The target is the gamma-glutamylcyclotransferase AIG2-like domain-containing protein from Oceanithermus.

Target sequence: MEVAGVFAYGSLLPGERYHAVARRAGLLRRTPARLEGHRLYALPAGYPAAVPGAGAVEGELFEFRDLEAALRVLDRFEAADGLYRRVVVRVKTPAGVRRAWAYLAEAAAVARRGGVPWPSGRWRGRRA

Starting minibinder sequence: SEEEERERIEKEAREIAKEFLEEYGDDVDEDGEPLVTEEQLKELAEKLIAVAPSEDQLGDALVVGFEYLSDINEAIGKAFPKFMRENYN

Structure prediction before any mutation:
């Protein structure tokens, strides 16, 4: 199973401040997706982090015209603060399970940043 | 047109990043590390936001800014996206 794209669950989602970064990276297609076996946290600065653990995170599978070029753009944006590491995960979509890159944090790093559990696992629509 | 507006935004973002590096890119400590401050990064952010008043256009300005900064000055190119995420979410 090839890596299909990037699982987005935070500020890159539609309606979030930095969605245009994904668009500039060559975003081609978005599919609803769910990352199981992970928990979502809210950081005091106002953005989320997903950590391996009991739970699920809701988001979207982003497919790009050129995945490797998109990853260079996203790596600069997502990894610049040292919180996230990019790993391959499996996400559930309406069409089945897909492999995707995701920017994830470790529990210790989230704790050091003052992260608080976000039990719904769903970042988009939180202010609606 | 939307293409003309995007090209204008990209050109202005590049010029803003260029001017920032001309003013602050050579300010270094004894070890050669950039002395750029959060206040200077805030000034950069506000200029880029002003070029791109909508959220859709902000991505164009930010990516061009990130790319220019990263290509010319790696340390500032890493510091700015971190600053944006921590302060402009």
């Amino acid at each position: 199973m090839e890596v299909a794209g990037v699982f987005a669950y935070g500020s890159l989602l539609p309606g979030e401040r930095y969605h245009a970064v994904a668009r500039r990276a060559g975003l081609l297609r978005r599919t609803p997706a769910r990352l199981e076996g992970h928990r979502l946290y809210a950081l005091p600065a106002g953005y989320p982090a997903a950590v391996p653990g009991a739970g699920a995170v809701e988001g979207e599978l982003f497919e790009f015209r050129d995945l490797e070029a998109a990853l260079r753009v996203l790596d600069r944006f997502e990894a610049a603060d040292g919180l996230y590491r990019r790993v391959v995960v499996r996400v559930k979509t309406p069409a089945g399970v897909r492999r995707a890159w995701a920017y994830l944090a470790e529990a210790a790093a989230v704790a050091r940043r003052g992260g608080v559990p976000w039990p719904s696992g769903r970042w988009r629509g939180r202010r609606a | 047109s939307e293409e003309e507006e995007r090209e204008r935004i990209e050109k202005e973002a590049r010029e803003i990043a260029k001017e920032f590096l001309e003013e602050y890119g050579d300010d270094v400590d004894e070890d050669g590390e950039p002395l750029v401050t959060e206040e200077q990064l805030k000034e950069l952010a506000e200029k880029l936001i002003a070029v791109a008043p909508s959220e859709d256009q902000l991505g164009d300005a930010l990516v061009v800014g990130f790319e220019y900064l990263s290509d010319i000055n790696e340390a500032i190119g890493k510091a700015f996206p971190k600053f944006m995420r921590e302060n402009y979410n």

All structures and effects on binding here are computed estimates, with no experimental test behind them.

Problem: In the binder, Asp56 grazes target Arg23 and Asn89 rests against target Gly46. Is a candidate with phenylalanine in place of Asp56 and tryptophan in place of Asn89 predicted to bind better?

Solution: No, it is predicted to be far worse, and the starting design stays. No reliable complex emerges, so the new contacts are unknown; either aromatic ring may be too bulky.

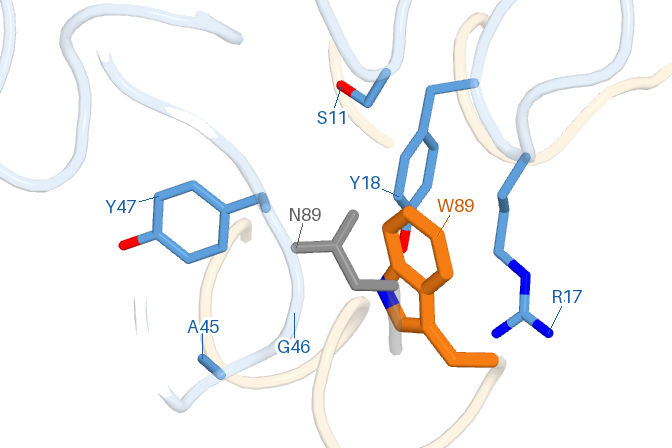
Tryptophan (orange) in place of Asn89 (gray), with target Ala45, Gly46 and Tyr47 (blue). Each close-up shows one of several predicted models, with close polar atoms joined by dashes; only those that persist from model to model count as bonds in the text.

Problem: Binder Glu55, on helix 3, brushes target Arg17. Is aspartate in place of Glu55, with glutamate in place of Asn89 beside target Gly46, a good or bad idea for binding?

Solution: A bad idea: predicted binding drops sharply, and the binder's placement is uncertain. The shorter acid may reach the arginine poorly, or position 89 may not tolerate charge.

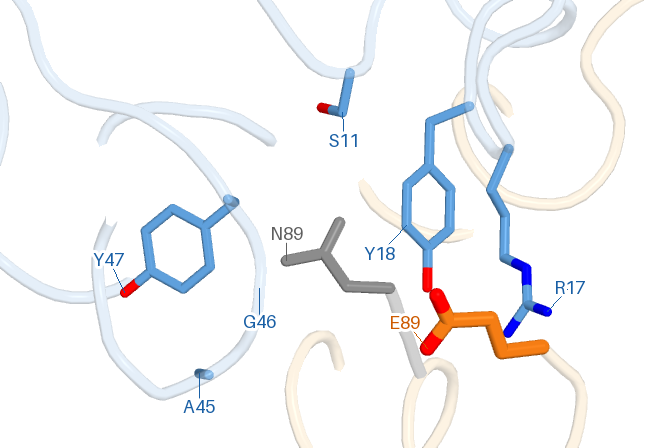
Glutamate in place of Asn89, with target Arg17, Gly46 and Tyr47.

Problem: Binder Ser70 skims target Arg76, Tyr88 has a backbone hydrogen bond to target Tyr18, and Asn89 meets target Gly46. Do alanine in place of Ser70, phenylalanine in place of Tyr88 and glutamine in place of Asn89 strengthen or weaken the complex?

Solution: They greatly weaken the modeled complex, leaving no dependable arrangement. The contacts do not explain why such modest mutations cost so much.

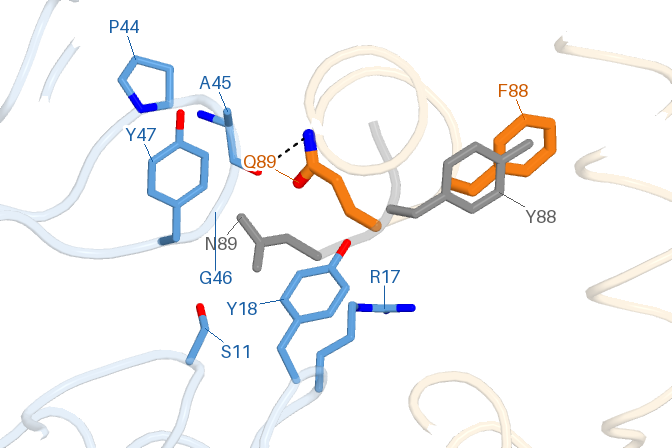
Glutamine in place of Asn89 and phenylalanine in place of Tyr88, with target Tyr18 and Gly46.

Problem: On binder helix 3, Glu55 brushes target Arg17, and Val63 nestles against target Val21 and Arg24. Do tyrosine in place of Glu55 and tryptophan in place of Val63 make a better predicted binder?

Solution: No, a far worse one, with no clear fit. Tryptophan may overfill the space that valine occupies.

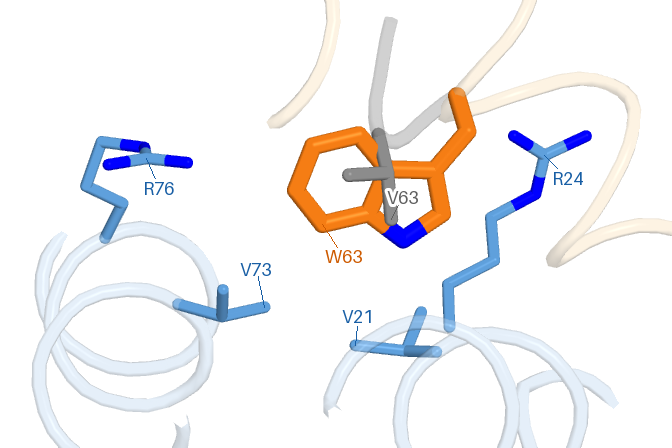
Tryptophan in place of Val63, with target Val21, Arg24 and Val73.

Problem: Binder Gly59 lightly touches target Ala20, Pro81 grazes target Phe77 and Ala80, and Asn89 meets target Gly46. Are tryptophan in place of Gly59, valine in place of Pro81 and aspartate in place of Asn89 a good idea?

Solution: No, computed binding falls steeply, and no trustworthy contacts can be read. A large ring where glycine sits could hold helix 3 off the target.

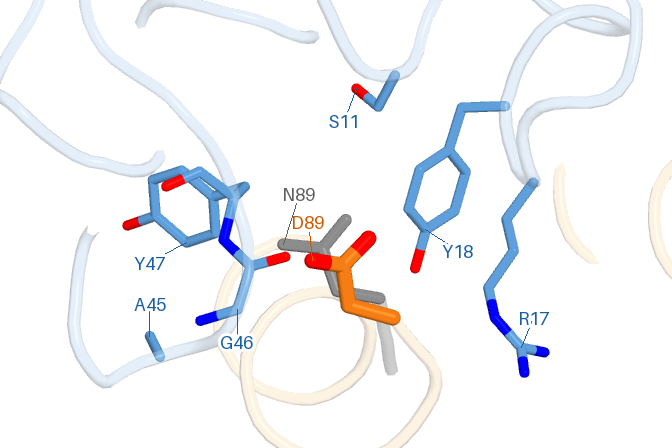
Aspartate in place of Asn89, with target Ala45, Gly46 and Tyr47.

Problem: Binder Val64 just reaches target Arg24, while Asn89 lies against target Gly46. Do tyrosine in place of Val64 and threonine in place of Asn89 strengthen or weaken the complex?

Solution: They are predicted to weaken it severely, and its geometry is unresolved. Tyrosine's bulk or threonine's branching near the backbone could be responsible.

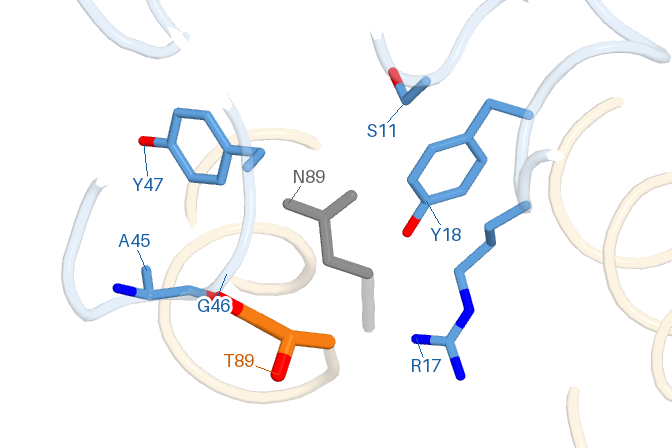
Threonine in place of Asn89, with target Tyr18, Gly46 and Tyr47.

Problem: This candidate has tyrosine in place of Gly59, glutamine in place of Pro81 and isoleucine in place of Asn89. The glycine borders target Ala20, the proline target Phe77 and Ala80, and the asparagine target Gly46. Is it predicted to bind better?

Solution: No, it is predicted to be much worse, without a settled position. Crowding at 59 is again plausible, as is the loss of a polar amide at 89.

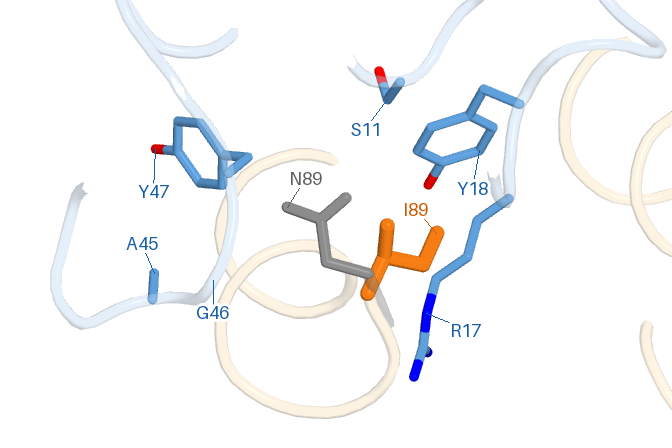
Isoleucine in place of Asn89, with target Ala45, Gly46 and Tyr47.

Problem: Binder Glu67 skims target Arg76, and Glu86 skims target Ala45 and Tyr47. Are tryptophan in place of Glu67 and tyrosine in place of Glu86 a good or bad idea?

Solution: A bad idea: expected affinity plunges, with no convincing complex. Losing two acids may reduce attraction to this arginine-rich surface.

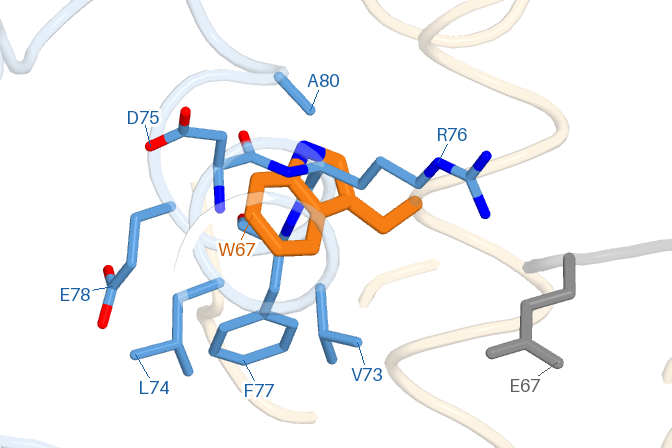
Tryptophan in place of Glu67, with target Val73, Arg76 and Phe77.

Problem: Binder Glu10, on helix 1, forms a salt bridge with target Arg24, while Ser70 and Met84 brush target Arg76 and Tyr18, respectively. Do tyrosine in place of Glu10, glutamate in place of Ser70 and threonine in place of Met84 strengthen or weaken the complex?

Solution: They weaken it greatly in the prediction, and the interface is ill defined. Tyrosine cannot keep the salt bridge, and threonine may offer the target's ring too little nonpolar surface.

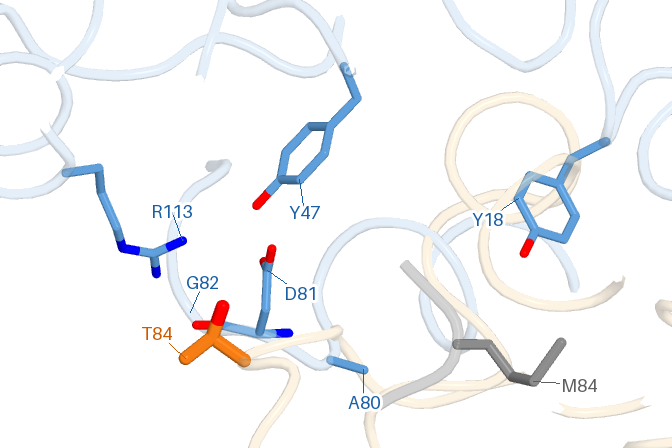
Threonine in place of Met84, with target Tyr18, Tyr47 and Ala80.

Problem: Binder Gly59 borders target Ala20, and Val63 sits against target Val21 and Arg24. Is the candidate with tyrosine in place of Gly59 and glutamate in place of Val63 predicted to be better?

Solution: No, it is predicted to be far worse and cannot be placed reliably. Burying a charge against valine is probably costly, and the tyrosine may clash.

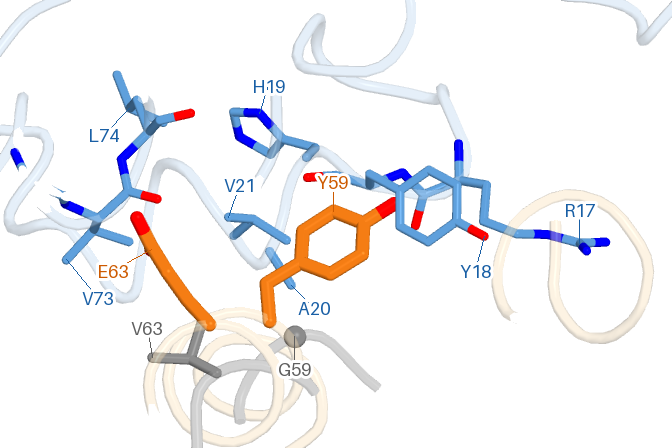
Glutamate in place of Val63 and tyrosine in place of Gly59, with target Tyr18, Ala20 and Val21.

Problem: Binder Glu10 pairs with target Arg24. Arg85, on binder helix 4, lies against target Tyr47 and Phe77 and pairs with target Glu78. Are histidine in place of Glu10 and glycine in place of Arg85 a good idea?

Solution: No, predicted binding drops heavily, with no clear docking. Losing both salt bridges is a likely cause, and glycine may also loosen the helix.

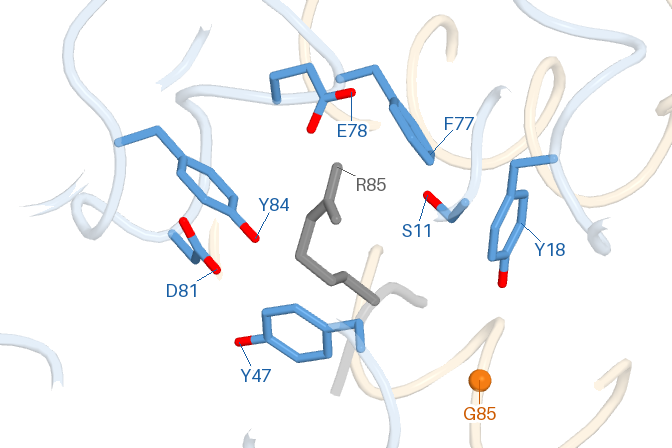
Glycine in place of Arg85, with target Tyr47, Phe77 and Glu78.

Problem: Binder Glu55 grazes target Arg17, Val63 meets target Val21 and Arg24, and Arg85 engages target Tyr47, Phe77 and Glu78. Do aspartate in place of Glu55, serine in place of Val63 and glutamine in place of Arg85 strengthen or weaken the complex?

Solution: The modeled complex is much weaker and its arrangement doubtful, perhaps because nonpolar packing and a salt bridge go together.

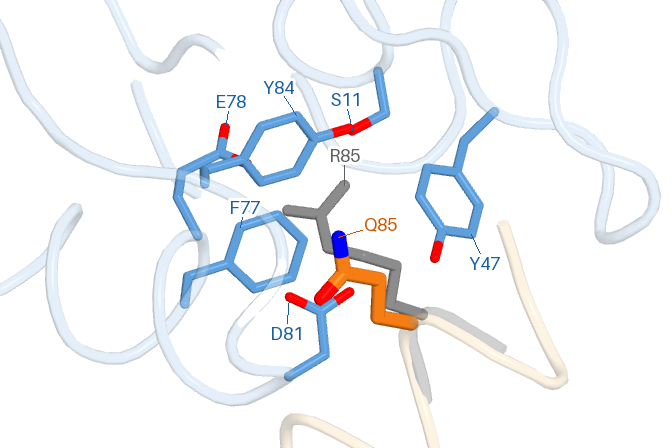
Glutamine in place of Arg85, with target Tyr47, Glu78 and Asp81.

Problem: Binder Glu12 has no steady target contact, Pro81 grazes target Phe77 and Ala80, and Glu86 skims target Ala45 and Tyr47. Do lysine in place of Glu12, alanine in place of Pro81 and lysine in place of Glu86 make a better predicted binder?

Solution: No, a far worse one, with no dependable fit. The target's arginines may repel the added positive charge. The starting sequence remains the best design so far.

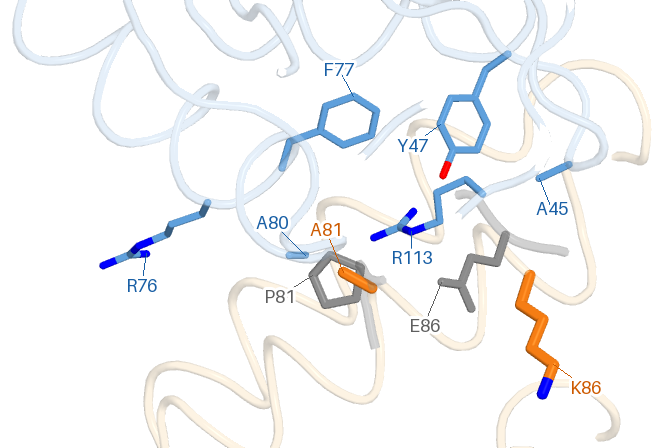
Lysine in place of Glu86 and alanine in place of Pro81, with target Tyr47, Phe77 and Arg113.

Problem: Binder Leu58, Asp60 and Met84 make glancing contact with target Arg17, Arg23 and Tyr18, respectively. Are isoleucine in place of Leu58, glutamate in place of Asp60 and isoleucine in place of Met84 a good or bad idea?

Solution: A good idea: predicted affinity rises greatly, and this becomes the best design so far. Ile58 packs against target Arg17, Ile84 against target Tyr18, and Glu60 forms salt bridges with target Arg23 and Arg24. Binder Arg6 now meets target Arg23, while Val63 leaves target Arg24. Glutamate's longer reach and snugger isoleucine packing may both help, though their shares cannot be separated.

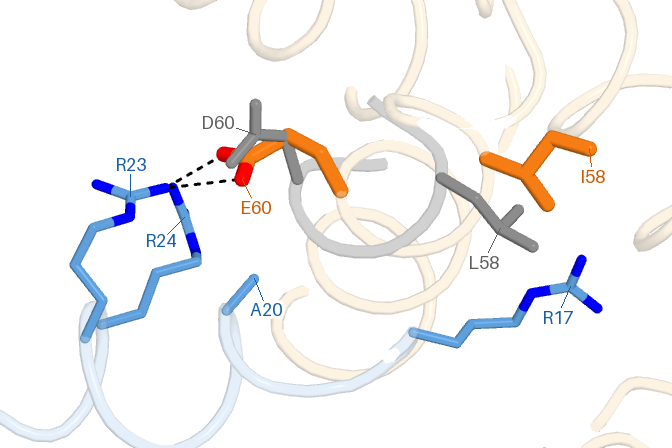
Glutamate in place of Asp60 and isoleucine in place of Leu58, with target Arg17, Arg23 and Arg24.

Problem: Binder Ile58 now rests on target Arg17, and Val63 on target Tyr18, Ala20 and Val21. Binder Asn89 makes backbone-mediated hydrogen bonds with target Arg17 and Ala45 and lies against target Gly46 and Tyr47. Do tyrosine in place of Ile58, aspartate in place of Val63 and glutamine in place of Asn89 strengthen or weaken the complex?

Solution: They are predicted to weaken it drastically, leaving no reliable interface, and none is kept. Aspartate probably suits the nonpolar patch poorly, and glutamine may be too long for asparagine's niche.

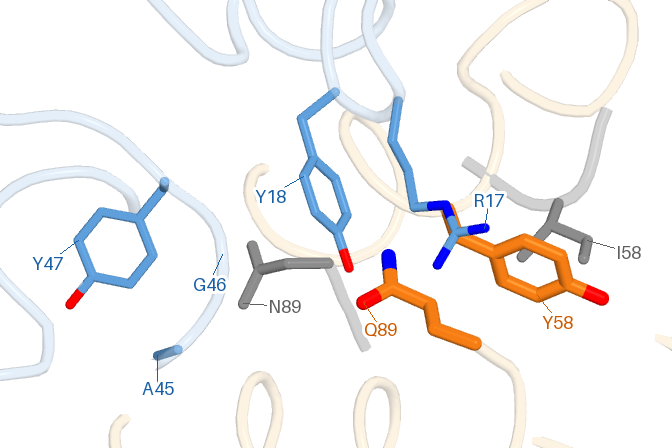
Glutamine in place of Asn89 and tyrosine in place of Ile58, with target Arg17, Ala45 and Gly46.

Problem: Binder Arg6 lies against the like-charged target Arg23, and Pro81 rests on target Ala80. With glutamate in place of Arg6 and arginine in place of Pro81, is this candidate predicted to beat the best design so far?

Solution: Yes, it is predicted to bind better, and both mutations are kept. Glu6 forms a salt bridge with target Arg23. Arg81 packs against target Phe77 and Ala80 and hydrogen bonds to that phenylalanine's backbone. Binder Arg85 gains a salt bridge with target Asp81, although binder Glu86 comes close to the same acid.

Three binder residues lose contacts: Glu60 its bridge to target Arg24, Arg85 its packing with target Phe77, and Tyr88 its backbone hydrogen bond to target Arg17. Turning repulsion into attraction, together with the new contacts at 81, plausibly outweighs these costs.

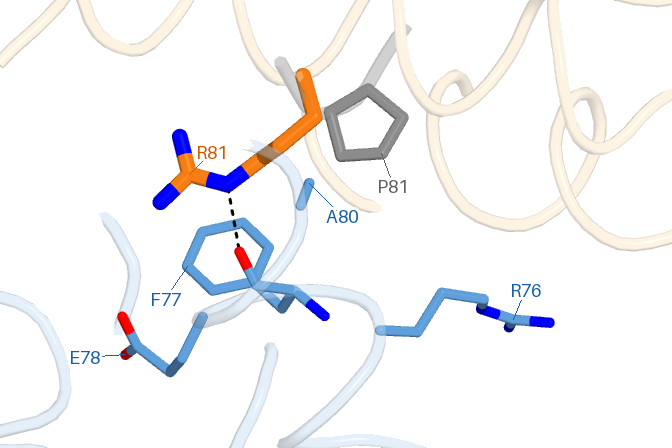
Arginine in place of Pro81, with target Phe77, Glu78 and Ala80.

The best design overall carries Glu6, Ile58, Glu60, Arg81 and Ile84. Its interface is modeled with confidence, and it is predicted to bind far better than the start.

Final sequence: SEEEEEERIEKEAREIAKEFLEEYGDDVDEDGEPLVTEEQLKELAEKLIAVAPSEDQIGEALVVGFEYLSDINEAIGKAFRKFIRENYN

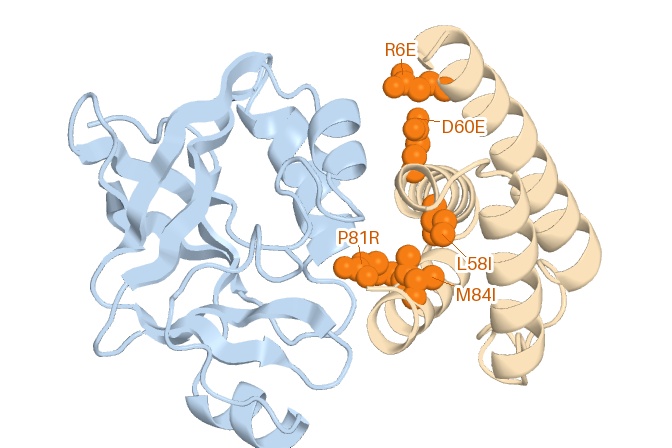
The whole final complex, with the target pale blue, the binder pale orange and the mutated side chains as orange spheres.

The predictions favor a binder that meets the target's arginines with acids: Glu6 and Glu60 for Arg23, Glu10 and Glu67 for Arg24, Glu55 for Arg17, and Asp71 for Arg76. They also favor nonpolar packing, with binder Leu62, Val63 and Ile84 around target Tyr18, and Phe66 against target Arg76 and Phe77. On helix 4, long basic side chains fit, with Arg81 on target Phe77 and Arg85 bridging target Glu78 and Asp81. At the binder's tail, Tyr88 and Asn89 add hydrogen bonds involving the backbone.

The predictions disfavor large rings at binder position 59, bulky or polar replacements for Val63, the loss of Glu10 or Arg85, and every replacement tried for Asn89. Each of these mutations comes with others, so they mark choices to treat cautiously, without showing that any one is harmful alone.